# Substitutions in an antibody against 3-aminobutyryl-CoA ammonia lyase

The target was 3-aminobutyryl-CoA ammonia lyase from Lentzea aerocolonigenes, possibly just one domain of it. The site lay across several strands, an arginine-rich loop, part of a helix and both ends of the chain.

Target sequence: MTTASLRVRIGGEEGHYGGGLVDGARVLKLFGDVLTEITVRTDGDEGLLSEYTEVKFHAPVRPGDFIEARGSVVRETRLRRVVELTAHKVIAARPDKAETAAEVLAEPELVCTATATTVVPREGS

The binder was an antibody Fv, with its heavy and light chains each numbered sequentially.

Starting design: VH: QVQLQQSGAELVKPGASVKLSCTPSGFTEPVPQVQWVKQRPEQGLEWIGRIYTLTGNTKYDPKFQGKATITADTSSNTAYLQLSSLTSEDTAVYYCASNFYDSKEGIEYSYWGQGTTVTVSS VL: DIEMTQSPSSLGVSVGEKVTMSCKSSQNLYSELDEENMLAWYQQKPGQSPKLLIYWASYRASGVPDRFTGTGSGTDFTLTISSVKAEDLAVYYCQQTYQEPYTFGAGTKLELK

In silico complex, binder last:
């Protein structure tokens, strides 16, 4: 089954040092990039996001965290690709220890899950 | 060879619980979803629910809400169906299944386990 | 829930006959996003697991002989076996795959006369 993943470091653009939380929309941006790669792999097309049927945020994200987003196609029909998405924190910023400190997590921390549907063109080849 | 391997037959008493397993074997990729289907003796097929194995996300037919609990263990790639508060109405064969459309070949595959018989008797 | 109604409940046939059986849904199964009717047909022989015959109303699954044909759209669907063989004696179920829960019809049993 088609999968894709993307790992990024969350920049410190928007908040106060040591205290800012990252908007959930940033995680959804990562999911959007994963979804696009998936439909490129399945269909040679960037596709169109039709819907999220579920989005759950399980933990906060902070500037300096490294987040890994993964997607897996769980159902295909002729034009739809249903994708299960996860985002895990794999490296946590540790401003409590020092401004630039971070910790590689032994167990990645689940941050977000979602189910999304993308639609591809029938004649896209 | 590709198959869904189900756990063995169960003989259980009313009021007990049972947990059935379904393990994919011979697949080149992880099975992303597993469905469970009930078939009472000499009766038709009833869709119970499904799980997306990566996230544990489940959906049930409302009539099995509270009766059935579907889980998965990603480390063993095994899905489970737990049936609680068993009655004679739960005596049935339980199948696991996974359907998957291959857009490159343009065909749908459907894989079914061999079924697990659950018998509830006093 | 989408109700699926199959008829007849059983059907007697001789080898070589053409057979049709009906499946009706309580809701339109045409998916505008897929441009397909989300209906599957399964065959189940005694003591065996169900086997997919037809998906999206009219597409034969891999390895299914061309004597099996699915037709119909919207709420009315038909499975046809153009020339029945002894090995086709089974129960046939339709299932809608339009929306969860993916409900089955009660089945049509094909029996030898």
């Amino acid at each position: 089954m088609t999968t894709a993943s993307l790992r990024v470091r969350i920049g410190g653009e928007e908040g106060h040092y040591g205290g800012g939380l990252v908007d959930g929309a940033r995680v959804l941006k990562l999911f959007g990039d994963v979804l696009t790669e998936i439909t490129v792999r399945t269909d040679g097309d960037e596709g169109l996001l039709s819907e999220y049927t579920e989005v759950k945020f399980h933990a906060p994200v902070r500037p300096g965290d490294f987040i890994e987003a993964r997607g897996s196609v769980v159902r295909e029909t002729r034009l739809r690709r249903v994708v299960e998405l996860t985002a895990h924190k794999v490296i946590a910023a540790r401003p409590d220890k020092a401004e630039t400190a971070a910790e590689v997590l032994a167990e990645p921390e689940l941050v977000c899950t979602a189910t999304a549907t993308t639609v591809v063109p029938r004649e896209g080849s | 060879q590709v198959q869904l391997q189900q756990s063995g037959a169960e003989l259980v008493k009313p009021g007990a619980s049972v947990k059935l397993s379904c393990t994919p074997s011979g697949f080149t990729e992880p099975v992303p979803q597993v469905q469970w289907v009930k078939q009472r003796p000499e009766q038709g097929l009833e869709w119970i629910g499904r799980i997306y194995t990566l996230t544990g996300n489940t959906k049930y037919d409302p009539k099995f809400q509270g009766k059935a609990t579907i889980t998965a263990d990603t480390s063993s790639n095994t899905a489970y169906l737990q049936l609680s508060s068993l009655t004679s109405e739960d005596t049935a064969v339980y199948y696991c299944a996974s359907n998957f459309y291959d857009s490159k070949e343009g065909i749908e595959y459907s894989y079914w386990g061999q079924g697990t018989t659950v018998t509830v008797s006093s | 829930d989408i109700e699926m109604t199959q008829s007849p409940s059983s059907l007697g046939v001789s080898v070589g006959e053409k057979v049709t059986m009906s499946c009706k849904s309580s809701q339109n199964l045409y998916s505008e996003l897929d441009e397909e009717n989300m209906l599957a047909w399964y065959q189940q022989k005694p003591g065996q697991s169900p086997k997919l015959l037809i998906y999206w109303a009219s597409y034969r699954a891999s390895g299914v002989p061309d004597r099996f044909t699915g037709t119909g759209s919207g709420t009315d669907f038909t499975l046809t076996i153009s020339s029945v063989k002894a090995e086709d004696l089974a129960v046939y179920y339709c299932q809608q795959t339009y929306q969860e829960p993916y409900t089955f019809g009660a089945g049509t049993k094909l029996e030898l006369k």

All structures and binding outcomes here came from computation, not measurement. Each round tested a substitution on the template, the best design up to that point.

## Round 1: heavy D102N

Heavy D102N was predicted to be neutral. Neither aspartate nor its uncharged counterpart asparagine made a lasting target contact from this CDR-H3 position, so the charge apparently mattered little. The template kept Asp102.

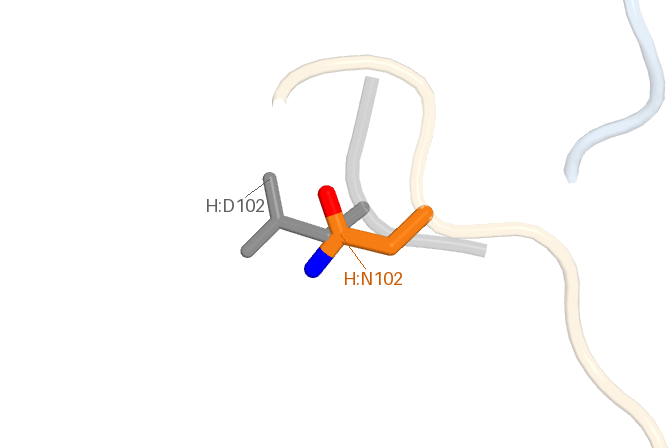
Heavy D102N, with no target residue near enough to draw; close-ups show the old side chain in gray, the new in orange and target residues in blue. In every panel, a dashed line is a polar contact in that particular model; the description keeps to bonds found in a majority of the models.

## Round 2: light T97A

Light T97A, in CDR-L3, was predicted to be deleterious and was dropped. Thr97 had hydrogen-bonded to target Arg75 through its backbone, whereas Ala97 could not be placed reliably. Alanine has the same backbone atoms, so threonine's side chain may have helped shape the loop.

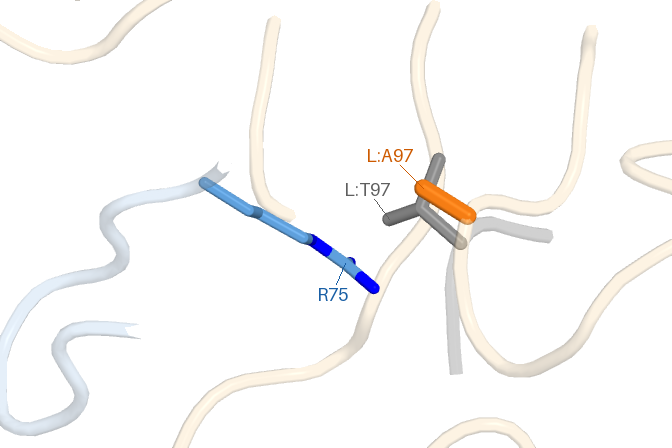
Light T97A with target Arg75.

## Round 3: light L33V

The prediction for light L33V was neutral, leaving the template unchanged. Like leucine, the shorter valine rested against target Arg80 and Val119 from CDR-L1. Either hydrophobic side chain seemed able to cover this patch.

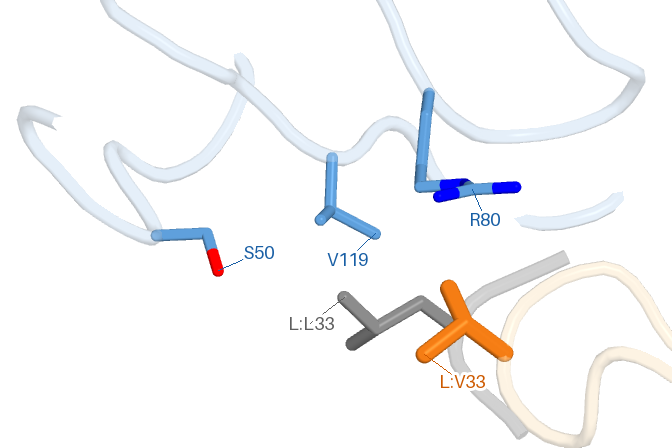
Light L33V with target Ser50, Arg80 and Val119.

## Round 4: heavy N57P

Heavy N57P was also predicted to be neutral and was not kept. In CDR-H2, Asn57 had hydrogen-bonded to target Glu54 and Thr115. Proline gave up those bonds and leaned against target Glu84, while heavy Tyr52 gained contact with target Val82 and Thr115. The bonds were probably dispensable, or offset by the new packing.

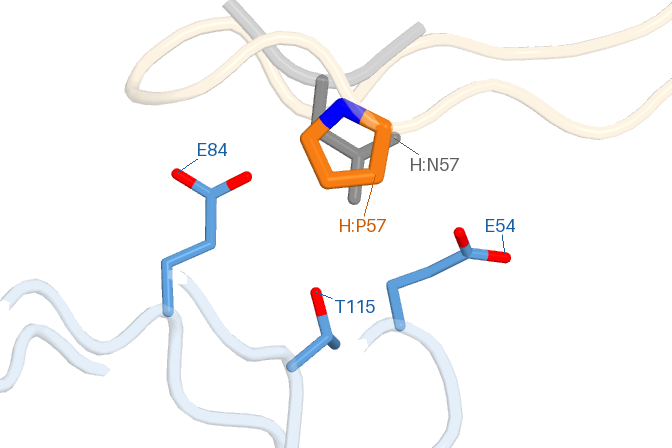
Heavy N57P with target Glu54, Glu84 and Thr115.

## Round 5: light S31V

Predicted to be beneficial, light S31V entered the template. Serine in CDR-L1 had only grazed target Arg80, but valine settled against it. Arginine has a hydrocarbon stem beneath its charged tip, which may suit a nonpolar neighbour. Other contacts shifted too, with heavy Thr55 reaching target Thr86 and heavy Asn57 losing its bond to target Thr115.

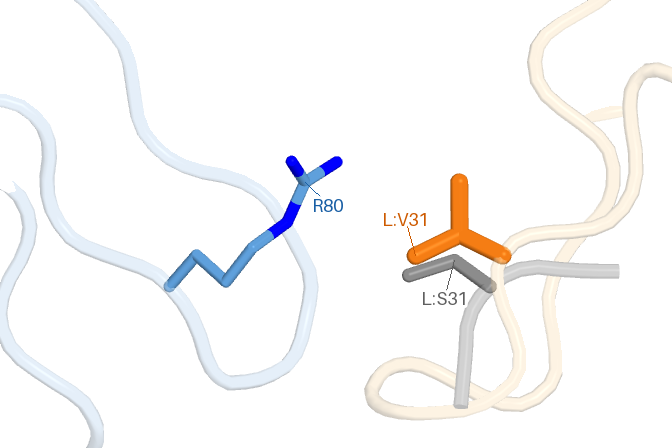
Light S31V with target Arg80.

## Round 6: heavy T55V

Heavy T55V, in CDR-H2, gave a neutral prediction, and Thr55 stayed. Valine resembles threonine in shape but lacks the hydroxyl. It preserved the packing against target Glu84 and Thr86 while losing the hydrogen bond to Glu84, suggesting that fit mattered more than this bond.

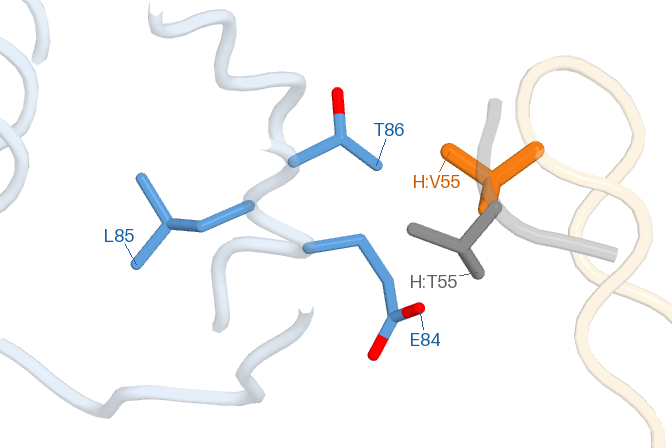
Heavy T55V with target Glu84, Leu85 and Thr86.

## Round 7: light E36D

Light E36D was predicted to be beneficial and was carried forward. Both acids lay against target Arg78 and formed a salt bridge with it from CDR-L1. Elsewhere, heavy Pro32 and Gln33 gained contact with target Val73 and Val74, respectively, and heavy Ser103 switched its hydrogen bond from target Glu76 to the backbone of target Thr42. The shorter acid may have let the antibody seat differently.

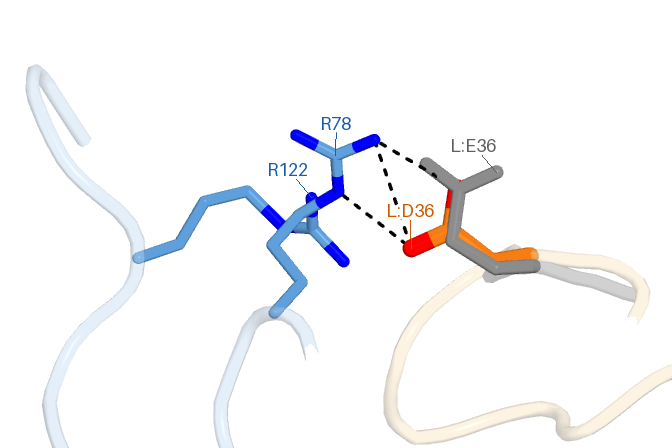
Light E36D with target Arg78 and Arg122.

## Round 8: heavy P32L

A strongly deleterious effect was predicted for heavy P32L, which was discarded. From CDR-H1, proline had nestled against target Met1, Val73 and Val74, but leucine retained only Met1. Heavy Gln33 also lost target Val74, and heavy Leu54 lost target Arg70 and Gly71. Proline's compact, rigid ring probably held the loop against the strand.

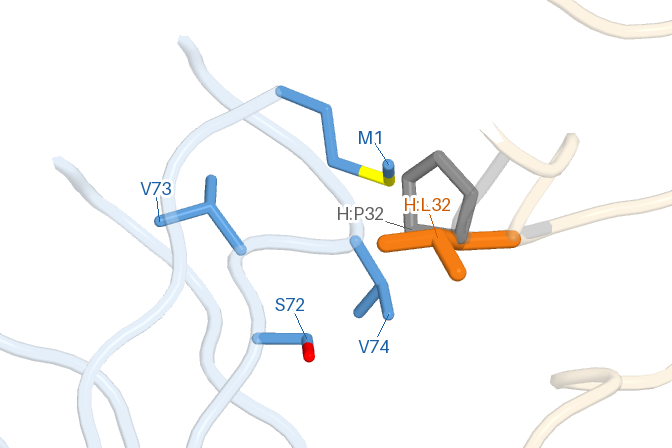
Heavy P32L with target Met1, Ser72, Val73 and Val74.

## Round 9: heavy N57D

Heavy N57D was predicted to be neutral and was not adopted. It replaced the hydrogen bond to target Glu54 with a negative charge close to both Glu54 and Glu84. Such repulsion would normally be unwelcome, but together with the proline result, the outcome suggested a tolerant position.

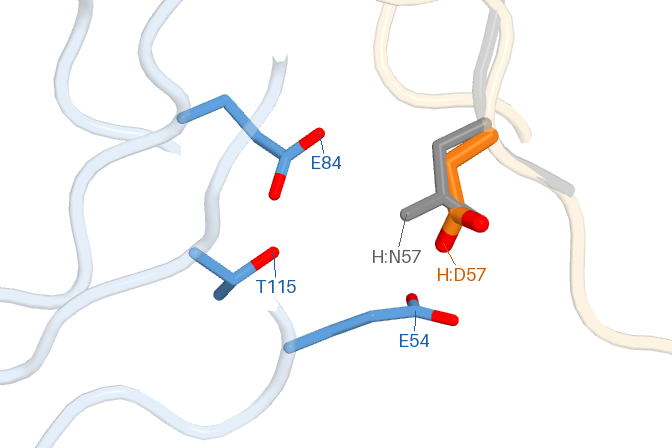
Heavy N57D with target Glu54, Glu84 and Thr115.

## Round 10: heavy Y52G

For heavy Y52G, the prediction was strongly deleterious, so Tyr52 remained. Its ring in CDR-H2 had covered target Val74 and Glu84, which glycine scarcely reached. A new salt bridge from heavy Arg50 to target Glu84 apparently could not make up for the missing aromatic surface.

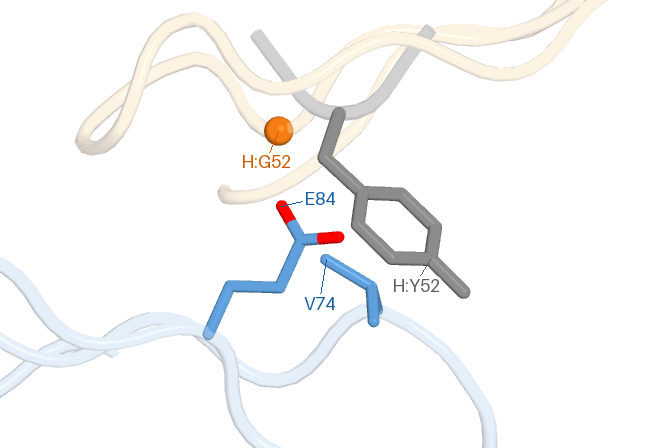
Heavy Y52G with target Val74 and Glu84.

## Round 11: heavy Q33V

Heavy Q33V joined the template after it was predicted to be beneficial. Glutamine and valine both touched target Val74 from CDR-H1, so the contacts alone did not explain the gain. A compact, nonpolar side chain plausibly suited that hydrophobic partner better than a flexible amide.

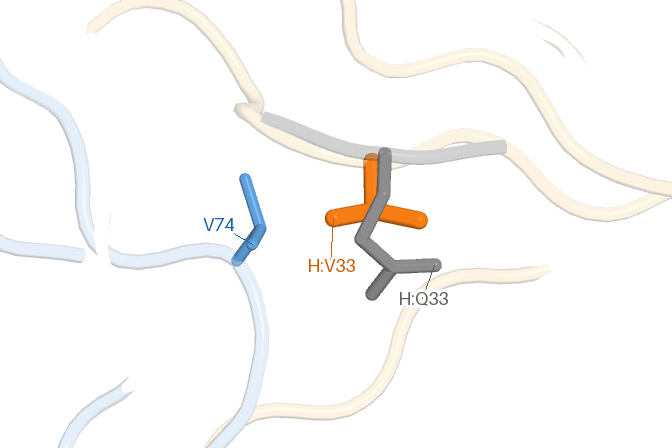
Heavy Q33V with target Val74.

## Round 12: heavy K104R

The predicted effect of heavy K104R was neutral, and lysine was retained. In CDR-H3, Lys104 had hydrogen-bonded to the backbone of target Arg41. Arginine kept the positive charge but only brushed target Arg41 and Thr42, implying that the bond contributed little.

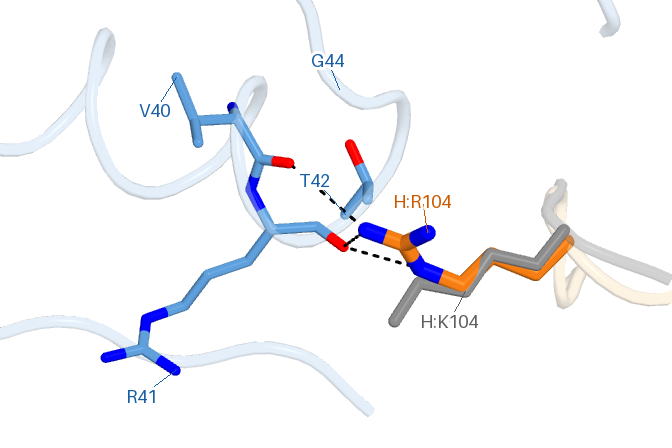
Heavy K104R with target Val40, Arg41, Thr42 and Gly44.

## Round 13: heavy V31S

Heavy V31S was predicted to be strongly deleterious and was set aside. Valine in CDR-H1 had made only marginal contact with target Met1, and serine made no steady contact. However, heavy Pro32 lost target Val73, heavy Leu54 lost target Arg70, and heavy Ser103 lost a hydrogen bond to target Asp43. Val31 may therefore have supported the binding loops from within.

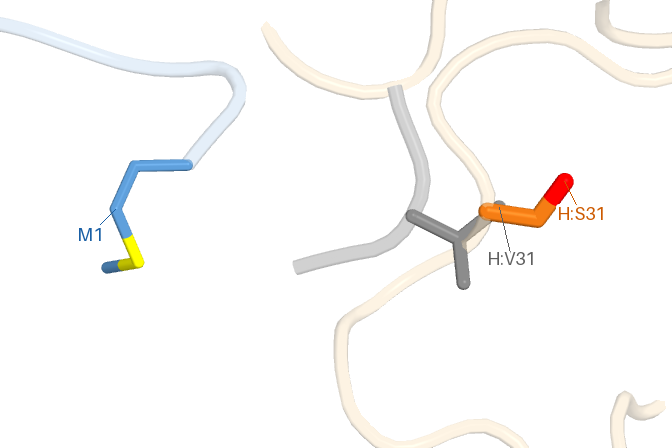
Heavy V31S with target Met1.

## Round 14: light Y102H

Light Y102H drew a deleterious prediction and was not carried forward. Tyr102 in CDR-L3 had hydrogen-bonded to target Arg75, a reach the shorter histidine apparently could not match. Although some contacts formed elsewhere, heavy Phe27 and Phe100 also lost their hold on target Met1.

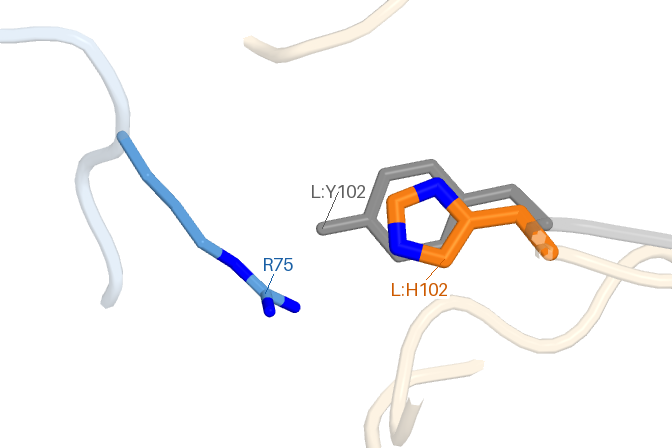
Light Y102H with target Arg75.

## Round 15: light W56D

Light W56D, in CDR-L2, was predicted to be strongly deleterious, and the template kept Trp56. Its broad indole had lain against target Thr77 and Arg78, both of which aspartate hardly touched. An acid might seem a natural partner for arginine, but this position appeared to need a large contact surface.

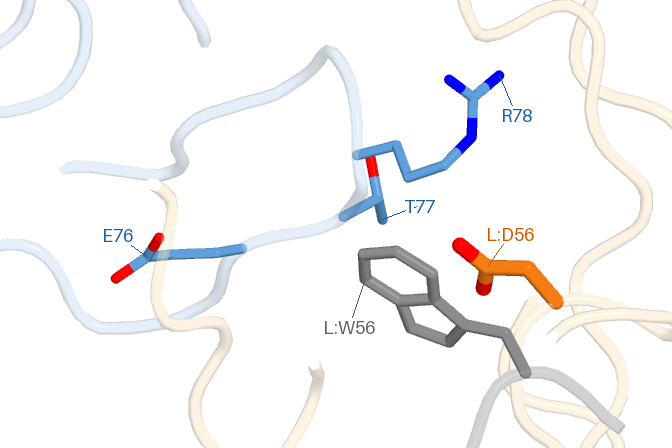
Light W56D with target Glu76, Thr77 and Arg78.

## The resulting design

The best design combined light S31V, light E36D and heavy Q33V. It was predicted to bind far better than the starting antibody, and its interface was modelled with confidence. Light Val31's contact with target Arg80 did not persist in that model, leaving the reason for its benefit uncertain.

Final design: VH: QVQLQQSGAELVKPGASVKLSCTPSGFTEPVPVVQWVKQRPEQGLEWIGRIYTLTGNTKYDPKFQGKATITADTSSNTAYLQLSSLTSEDTAVYYCASNFYDSKEGIEYSYWGQGTTVTVSS VL: DIEMTQSPSSLGVSVGEKVTMSCKSSQNLYVELDEDNMLAWYQQKPGQSPKLLIYWASYRASGVPDRFTGTGSGTDFTLTISSVKAEDLAVYYCQQTYQEPYTFGAGTKLELK

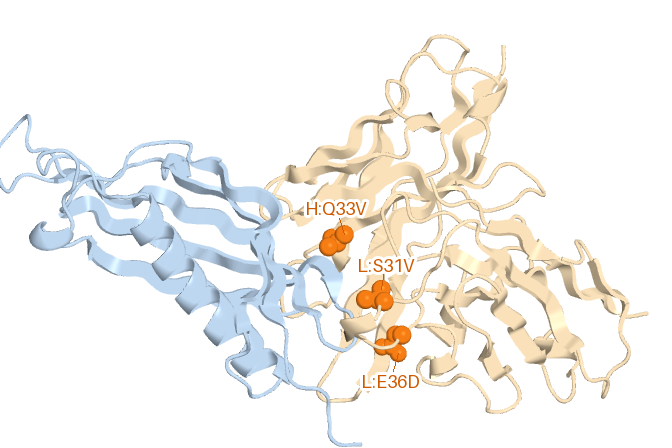
The whole final complex, with the target in pale blue, the binder in pale orange and side chains that differ from the start as orange spheres.

## What this target wants from a binder

On the heavy chain, the predictions favored close packing around target Met1, Val73 and Val74: rigid Pro32, small nonpolar Val33 and aromatic Tyr52, with Val31 as a likely support. Heavy positions 55, 57, 102 and 104 tolerated the substitutions tried.

On the light chain, they favored a mix of aromatic and acidic side chains facing the target's arginines. Trp56 covered target Thr77 and Arg78, while Tyr102 and the backbone of Thr97 hydrogen-bonded to target Arg75. The shorter acid, Asp36, was preferred opposite target Arg78, and valine was preferred to serine at light position 31. Light Asp34 and Glu35 formed salt bridges with target Arg80 and Arg122, respectively, though neither was tested by substitution.

The predictions argued against shrinking the interface aromatics, replacing heavy Pro32 with a bulkier residue, or trimming heavy Val31 and light Thr97, whose side chains may matter more for loop shape than for direct contact.